The starting design was a nanobody of 124 residues directed at the Mob1-like protein of Spironucleus salmonicida. Residues are numbered sequentially along each chain, without an antibody numbering scheme.

Target sequence: MFNRNQTIKQTQNYIPSLNNLQSMSLDMPNVSVPKDQSRNEWVAYHVFEFLKYMKDIQAIIQDTCTCPTMKCGGFEFMWSDGKATQSLSALEYFNKVESLIYKLSADESMFPIDNTKYQRDFIKKVSTIYRRMFRTFVHAYLQHQDYLKDQGLELVCLSKMKHFYYFCKEYDLCKKEDFSIIQGIIDKI

Starting nanobody: QVQLVESGGGLVQPGGSLRLSCAASGFRLYLFVMAWFRQAPGKEREGVSWLINSLDSPTYVDSVKDRFTISRHNANNTVYLQMNMLKPEDTAIYYCAAGRLNEEYREESARKYWGQGTQVTVSS

Backbone model:
């Protein structure tokens, strides 16, 4: 069972820190499935493309992130494997998402060699990966914004998060509530 | 069915170069870690280089770092090992191998698919 220890109220003042990006008009990502490719194969392929994004973001924040929990603005996320729930540091959470992807990558029933053999519940199963990955992009931006600005990397991280957001929206990989904390940011960039 | 076919081995003088090719069929590369292993006479087979295709992330054992380069060409489903500044100790049968990405991806036991090998001999 997922538990949230939410004690922090989100305010519209959170949006003003993004106003420093008013000159940043990011291109709309192209998330459309290519001709001759199935939706499931496209979604499966992007697990690994987005893992690249996650590892880039981890490398960017690795020297500065000492967050003792996986905090994303006013929310805190715990890790659940279905039997136990545990609080992880933010960097431990990144590592857990990578390990989950490795575990599922090795499962041929999950990622079949024959791209016509995806299981009926593939989108439901893979959404657990996408929802957790999204939290890593949100954490990096929200909790380390000043560091990203200082390093000149804020636009890079926003671009990756924007691509991920529109991909998840197009293929129903995350729930509307997953996006709520960053919706004002996405709408502005 | 998955098949791996190596080519490009041969005899070369010390300091020379060779490019090994591994043509893969029966799967898309992005699902796999491609690797080169080698077995020198009288020695156990050892890993040389790995490419996590999905991450475009090459790694190498220290003895070949800065001399060997692993790369891929997606259009023909082929992985390459460019071997420069070859030494007599690089003499071995070189194997292309593939396995799914997991935390033990560097291990020989993580390779499900193997090519037949190609001989590289470095001698004057």
């Amino acid at each position: 069972m997922f538990n949230r220890n939410q004690t922090i109220k989100q305010t519209q003042n959170y949006i003003p820190s993004l106003n420093n990006l008013q000159s940043m008009s990011l291109d709309m990502p192209n998330v459309s499935v290519p001709k001759d490719q199935s939706r499931n194969e496209w979604v499966a392929y992007h697990v690994f493309e987005f893992l690249k994004y996650m590892k880039d973001i981890q490398a960017i924040i690795q020297d500065t992130c000492t967050c003792p929990t996986m905090k994303c603005g006013g929310f805190e996320f715990m890790w659940s494997d279905g039997k136990a729930t545990q609080s992880l540091s933010a960097l431990e959470y990144f590592n857990k998402v990578e390990s989950l992807i490795y575990k599922l990558s090795a499962d041929e029933s999950m990622f079949p060699i024959d791209n016509t053999k995806y299981q009926r519940d593939f989108i439901k199963k893979v959404s657990t990966i996408y929802r957790r990955m999204f939290r890593t992009f949100v954490h990096a931006y929200l909790q380390h914004q000043d560091y990203l600005k200082d390093q000149g990397l804020e636009l890079v991280c926003l671009s990756k998060m924007k691509h991920f957001y529109y991909f998840c929206k197009e293929y129903d990989l995350c729930k509307k509530e997953d996006f709520s904390i960053i919706q004002g940011i996405i709408d502005k960039i | 069915q998955v098949q791996l076919v190596e080519s490009g081995g041969g005899l070369v003088q010390p300091g020379g170069s060779l490019r090994l090719s591994c043509a893969a069929s029966g799967f898309r590369l992005y699902l796999f870690v491609m690797a080169w292993f080698r077995q020198a006479p009288g020695k156990e087979r050892e890993g040389v280089s790995w490419l996590i295709n999905s991450l475009d992330s090459p790694t190498y054992v220290d003895s070949v770092k800065d001399r060997f380069t692993i790369s891929r060409h997606n259009a023909n489903n082929t992985v390459y090992l460019q071997m420069n500044m070859l030494k007599p100790e690089d003499t071995a049968i070189y194997y292309c191998a593939a396995g799914r990405l997991n935390e033990e991806y560097r291990e020989e036991s993580a390779r499900k698919y193997w090519g037949q090998g190609t001989q590289v001999t470095v001698s004057s």

Every structure and outcome described here was computed, and no affinity was measured.

All three binding loops met the target. In CDR1, Arg28 formed a salt bridge with target Glu41, Tyr30 lay along the helix carrying that glutamate, and Leu31 and Phe32 touched target loop residues Phe111 and Ile113. In CDR2, Ser54 and Leu55 sat farther along the same helix. In CDR3, Arg100 reached the target's loop, Leu101 and Glu103 leaned on target Tyr102, and Lys112 paired with target Glu108. Each variant was built on the best design so far, the incumbent, and compared with it.

The first variant put glutamine in place of Arg100, which hydrogen-bonded to the backbone of target Ser105 and Phe111 and lay against Ala106 and Glu108. Predicted binding was sharply reduced. The model could not place the nanobody reliably. Glutamine can donate hydrogen bonds, but it probably lacks the reach and charge that suit arginine to backbone carbonyls beside an acidic residue.

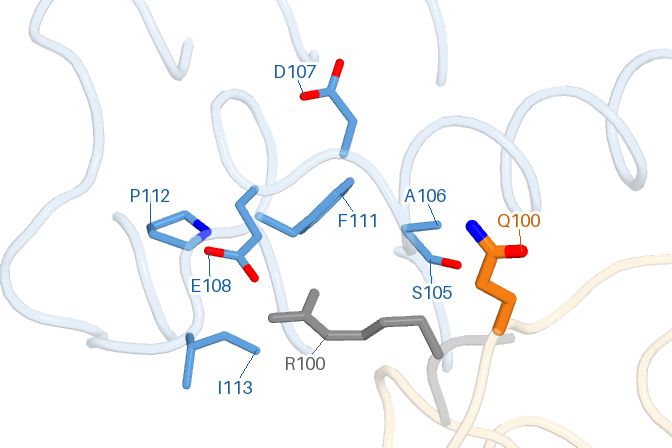
Glutamine in place of Arg100 near target Ser105, Glu108 and Phe111, with the old side chain gray, the new one orange and target residues blue. Each close-up shows one of several predicted models, with close polar atoms joined by dashes; the text counts only contacts that most of the models share.

Next came alanine in place of Ser54, proline in place of Leu101 and glycine in place of Asn102. Ser54 touched target Phe48 and made a backbone hydrogen bond to Lys52, Leu101 rested on target Tyr102, and Asn102 only grazed the target. Predicted binding was essentially unchanged, and the incumbent stayed. Ala54 and Pro101 kept the contacts with those rings, Gly102 had no steady partner, and hydrogen bonds to target Lys52 and Ser99 disappeared. Gains and losses may have cancelled.

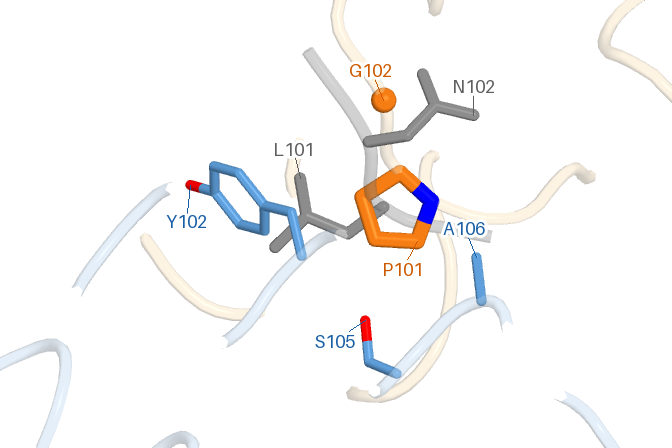
Proline in place of Leu101 and glycine in place of Asn102, beside target Tyr102, Ser105 and Ala106.

Tryptophan was then tried in place of Phe32, whose ring lay against target Ile113. This variant scored far below the incumbent. No dependable complex emerged, perhaps because the larger indole did not fit where a phenyl ring had.

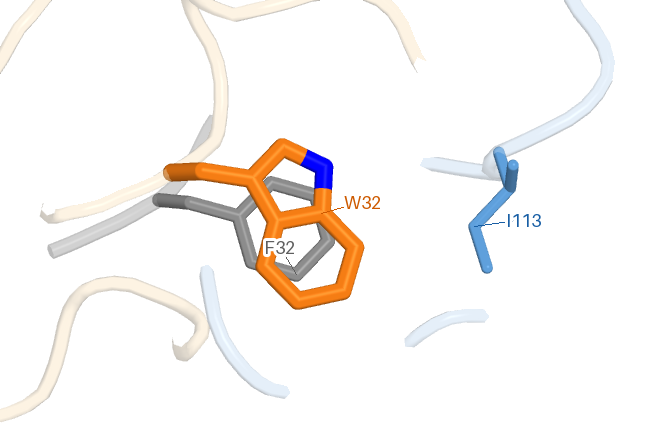
Tryptophan in place of Phe32, next to target Ile113.

Another variant had valine in place of Tyr30, which hydrogen-bonded to target Glu41 and covered Glu41, Tyr45 and Phe48. By the model, it was much less likely to bind. Its position on the target was uncertain. Valine has no hydroxyl to offer the glutamate and is presumably too short to span those helical turns.

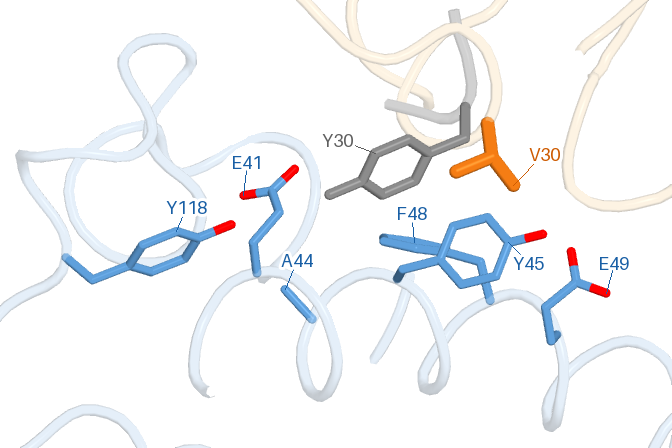
Valine in place of Tyr30, facing target Glu41, Tyr45 and Phe48.

Valine was also tested in place of Arg100, the hydrogen-bond donor to the backbone of target Ser105 and Phe111. The edit was expected to reduce affinity greatly. The binding mode was unresolved, and since a valine side chain cannot hydrogen-bond, the result supported a need for arginine's long polar reach.

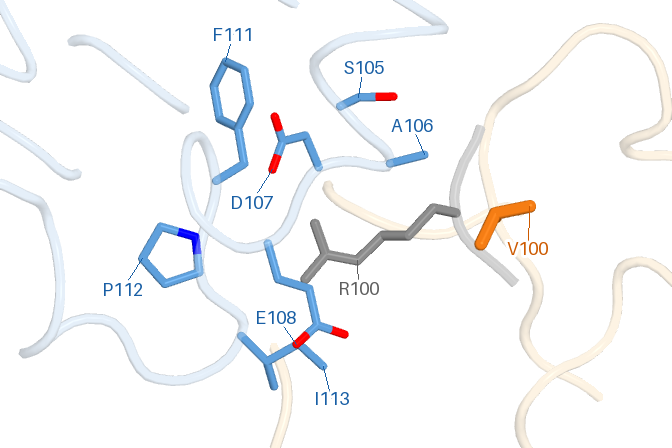
Valine in place of Arg100, near target Ser105, Glu108 and Phe111.

One variant combined tyrosine in place of Arg28, glycine in place of Asp56 and isoleucine in place of Tyr113. Arg28 held the salt bridge to target Glu41, while the other two merely brushed target Lys52 and Ile113, respectively. The combination scored far below the incumbent and yielded no trustworthy pose. Losing the salt bridge is a plausible cause, although no edit was isolated.

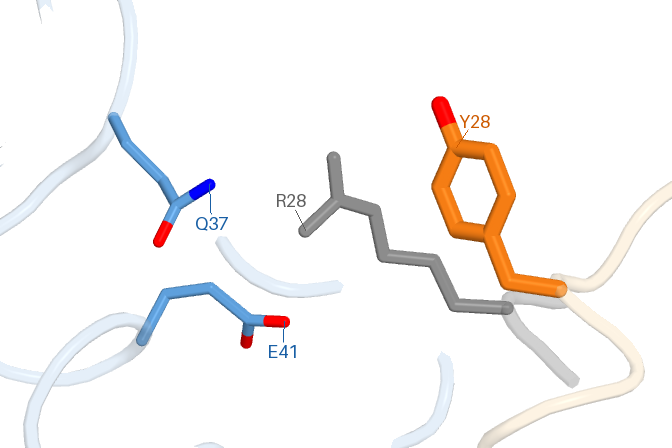
Tyrosine in place of Arg28 near target Gln37 and Glu41, with the variant laid onto the earlier design's pose.

Threonine went in place of Leu31, which nestled against target Phe111. Predicted binding fell steeply. The model found no settled arrangement, possibly because a shorter, partly polar side chain covers an aromatic surface poorly.

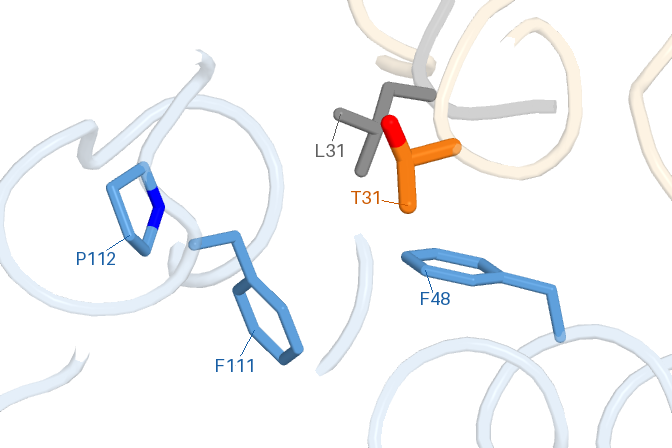
Threonine in place of Leu31, near target Phe48, Phe111 and Pro112.

The following variant carried methionine in place of Tyr30, histidine in place of Arg100 and leucine in place of Glu103. The old residues hydrogen-bonded, in turn, to target Glu41, the backbone of Ser105 and Phe111, and Ser99. The model judged it much less likely to bind and could not dock it with confidence. Two of these positions had already proved sensitive alone, so the result said little about Leu103.

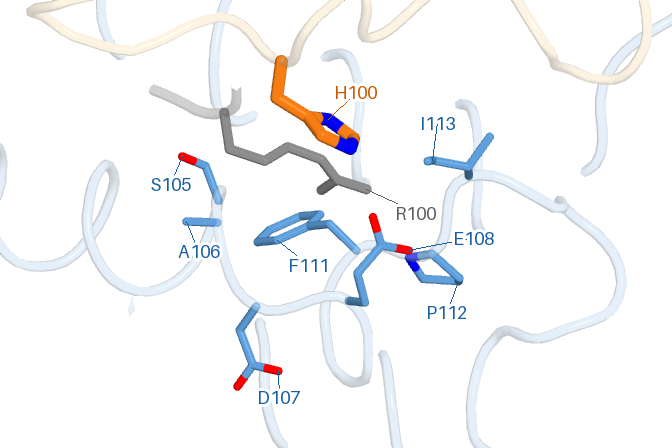
Histidine in place of Arg100, near target Ser105, Glu108 and Phe111.

Asparagine in place of Leu101 changed a side chain that rested on target Tyr102. Predicted binding was reduced. The pose was too uncertain to read, but a polar amide probably suits that ring less well than the hydrocarbon of leucine or proline.

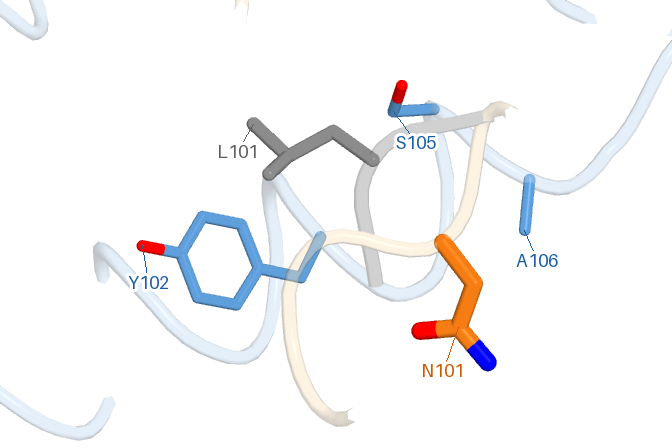
Asparagine in place of Leu101 near target Tyr102, Ser105 and Ala106, with the variant laid onto the earlier design's pose.

Alanine in place of Ser54 was then tested alone, at the position touching target Phe48 and Lys52. Predicted binding was improved, and this variant became the incumbent. Ala54 stayed against Phe48 without the backbone hydrogen bond to Lys52, and the nanobody's Phe27 gained a contact with target Ile113. A methyl group may suit the ring better than a hydroxyl does. In hindsight, the accompanying Pro101 and Gly102 had probably offset this benefit earlier.

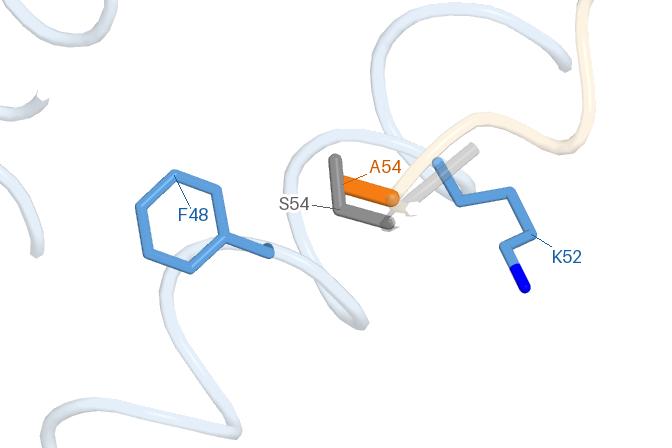
Alanine in place of Ser54, beside target Phe48 and Lys52.

On that background, lysine was put in place of Arg28, which now bridged to target Glu41, touched Asn115 and hydrogen-bonded to the backbone of Pro112 and Ile113. The edit was expected to enhance affinity greatly, and it was carried forward. Lys28 kept the salt bridge and both backbone bonds, adding contact with Ile113 and a hydrogen bond to Asn115. Its compact ammonium group may fit this cluster of acceptors better than a broad, flat guanidinium. Elsewhere, the backbone of the nanobody's Leu101 gained hydrogen bonds to target Ser105 and Ala106, while Phe27, Leu55 and Glu103 each lost a contact.

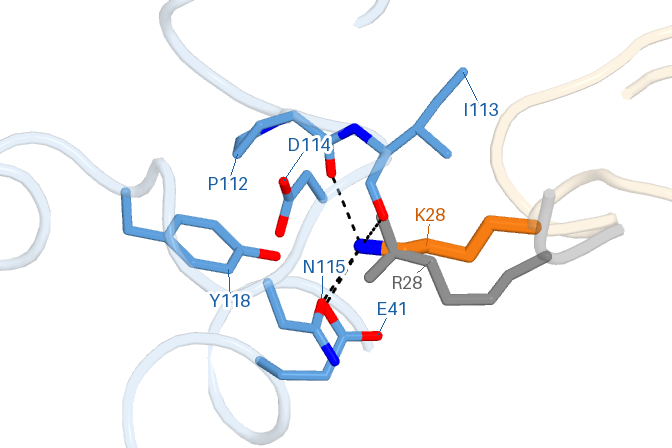
Lysine in place of Arg28, among target Glu41, Pro112, Ile113 and Asn115.

Methionine was tried in place of Leu101, which by then touched target Phe48 and Tyr102 and made those two backbone bonds. The variant scored below the incumbent. Met101 retained both ring contacts and the bond to Ser105 but lost the one to Ala106. Greasiness alone was apparently insufficient, and leucine's shape may position the backbone better.

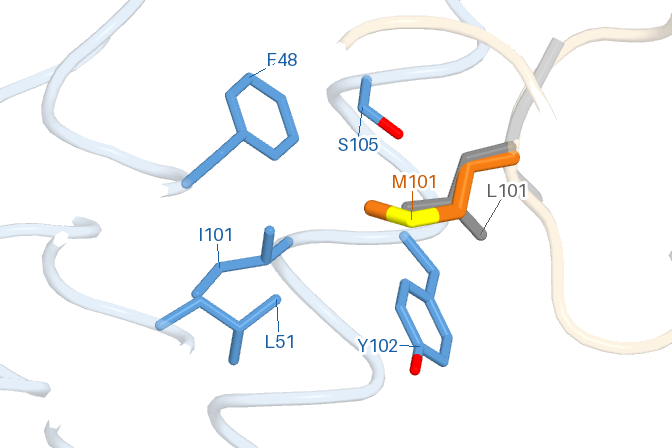
Methionine in place of Leu101, near target Phe48, Tyr102 and Ser105.

The next variant had glutamate in place of Ser57, serine in place of Asn102 and proline in place of Glu103. Ser57 had no steady partner, Asn102 skimmed target Tyr102 and Ala106, and Glu103 hydrogen-bonded to target Ser99. By the model, this design was more likely to bind, so all three edits joined the incumbent. Glu57 formed a salt bridge with target Lys55, despite lying near the like-charged Glu98. Ser102 remained marginal, and Pro103 exchanged the Ser99 bond for contact with target Tyr102 and Lys103. The new charge pair or a stiffer CDR3 could have helped, but their contributions were not separated.

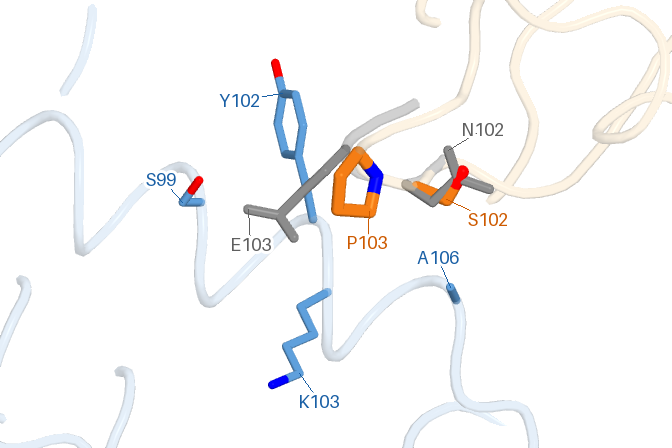
Proline in place of Glu103 and serine in place of Asn102, near target Ser99, Tyr102 and Lys103.

Glutamate was placed at the position of Leu31, now resting on target Phe48. Predicted binding was severely reduced, and no reliable complex formed in the model. Burying a carboxylate beside aromatic rings is costly, which, together with the threonine result, suggests a nonpolar site.

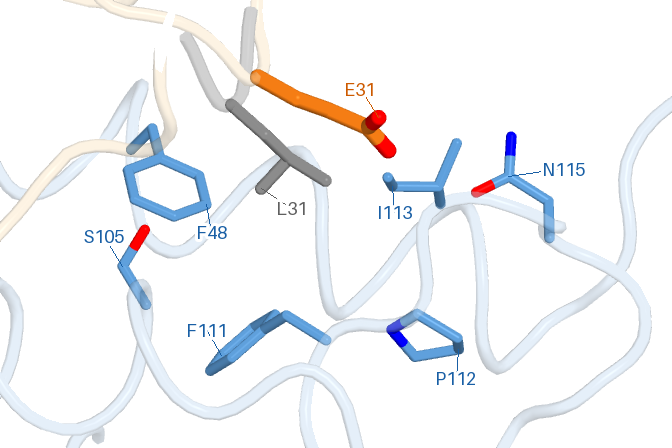
Glutamate in place of Leu31, near target Phe48, Phe111 and Ile113.

A CDR3 variant brought leucine in place of Arg100, isoleucine in place of Leu101 and tyrosine in place of Ser102. Arg100 bonded to the target's backbone, Leu101 held target Tyr102, Ser105 and Ala106, and Ser102 made only glancing contact. It scored far below the incumbent. Leu100 touched just Ala106 and Ile101 scarcely reached the target, although the new tyrosine met target Tyr102. Lys28 also lost its bonds to target Ile113 and Asn115. The vanished hydrogen bonds probably outweighed the added ring contact, though no single edit can be blamed.

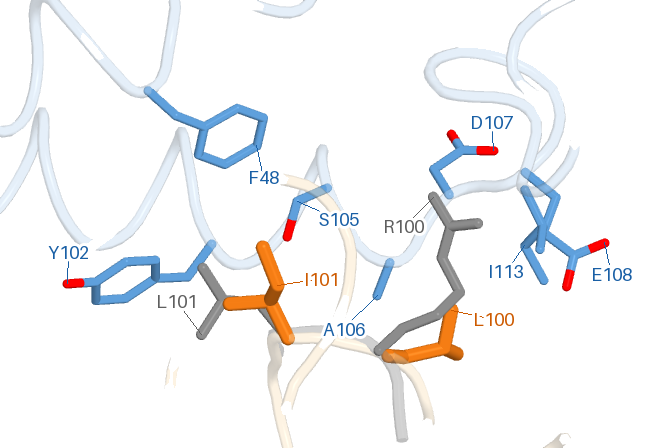
Leucine in place of Arg100 and isoleucine in place of Leu101, near target Tyr102, Ser105, Ala106 and Glu108.

Asparagine in place of Lys28, phenylalanine in place of Leu31 and methionine in place of Ala54 were tested together. Lys28 linked target Glu41 to the loop from Pro112 to Tyr118, and the other two touched target Phe48. A large reduction in affinity was expected. Asn28 only grazed Glu41 and Tyr45, and the nanobody's Tyr30 lost its bond to Glu41. Phe31 reached target Tyr45, Phe48 and Phe111, while Met54 stayed on Phe48. Broader hydrophobic contact seemingly could not replace the lysine's network, although the bulkier residues may have carried costs of their own.

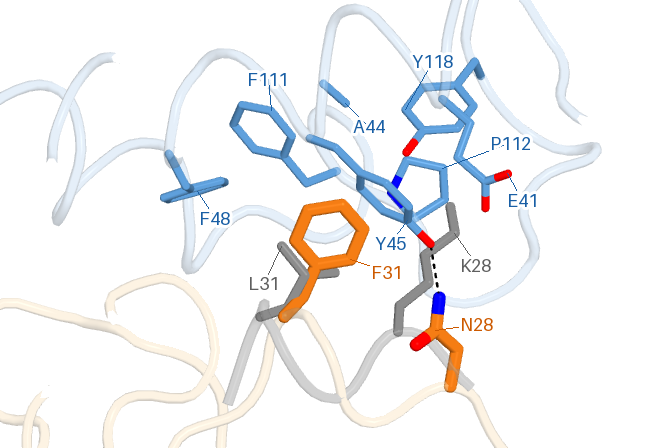
Asparagine in place of Lys28 and phenylalanine in place of Leu31, near target Glu41, Tyr45, Phe48 and Phe111.

A further variant had histidine in place of Lys28, arginine in place of Tyr30 and tyrosine in place of Leu101. The first two old residues engaged target Glu41, and the third held target Tyr102, Ser105 and Ala106. The model rated it far less likely to bind and gave no credible pose. With three major contacts altered at once, the cause could not be assigned.

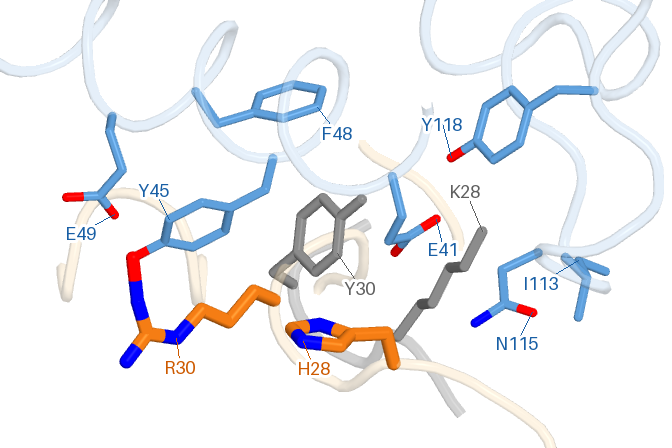
Histidine in place of Lys28 and arginine in place of Tyr30, near target Glu41, Tyr45, Phe48 and Asn115.

The best design overall carried Lys28, Ala54, Glu57, Ser102 and Pro103. It scored far above the starting nanobody, and its predicted interface was confident.

Final nanobody: QVQLVESGGGLVQPGGSLRLSCAASGFKLYLFVMAWFRQAPGKEREGVSWLINALDEPTYVDSVKDRFTISRHNANNTVYLQMNMLKPEDTAIYYCAAGRLSPEYREESARKYWGQGTQVTVSS

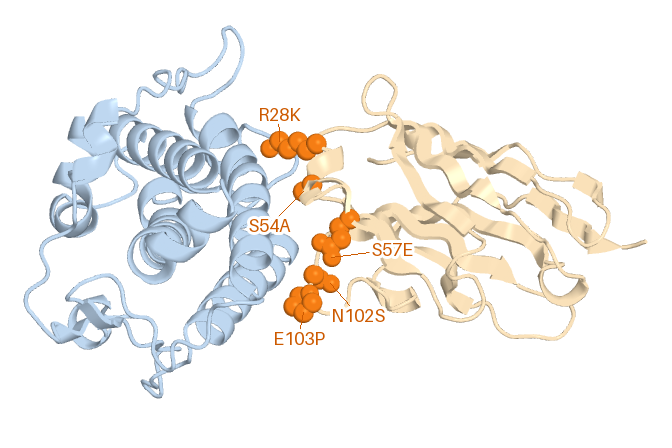
The whole final complex, with the target pale blue, the nanobody pale orange and side chains that differ from the start as orange spheres.

Against this target, the predictions favor two positively charged anchors: lysine at binder position 28, joining target Glu41 to the loop around Ile113, and arginine at 100, bonding to the backbone of target Ser105 and Phe111. Between them they favor aromatic and nonpolar cover, with Tyr30 across target Glu41, Tyr45 and Phe48, Leu31 and Ala54 against Phe48, Phe32 on Ile113, and Leu101 on Tyr102. Glutamate at 57 and proline at 103 look useful, though they were only favored as a group with Ser102. The predictions argue against removing either anchor's charge, shrinking Tyr30, enlarging Phe32, putting polar side chains at 31 or 101, and assuming that another hydrophobic residue can stand in for Leu101.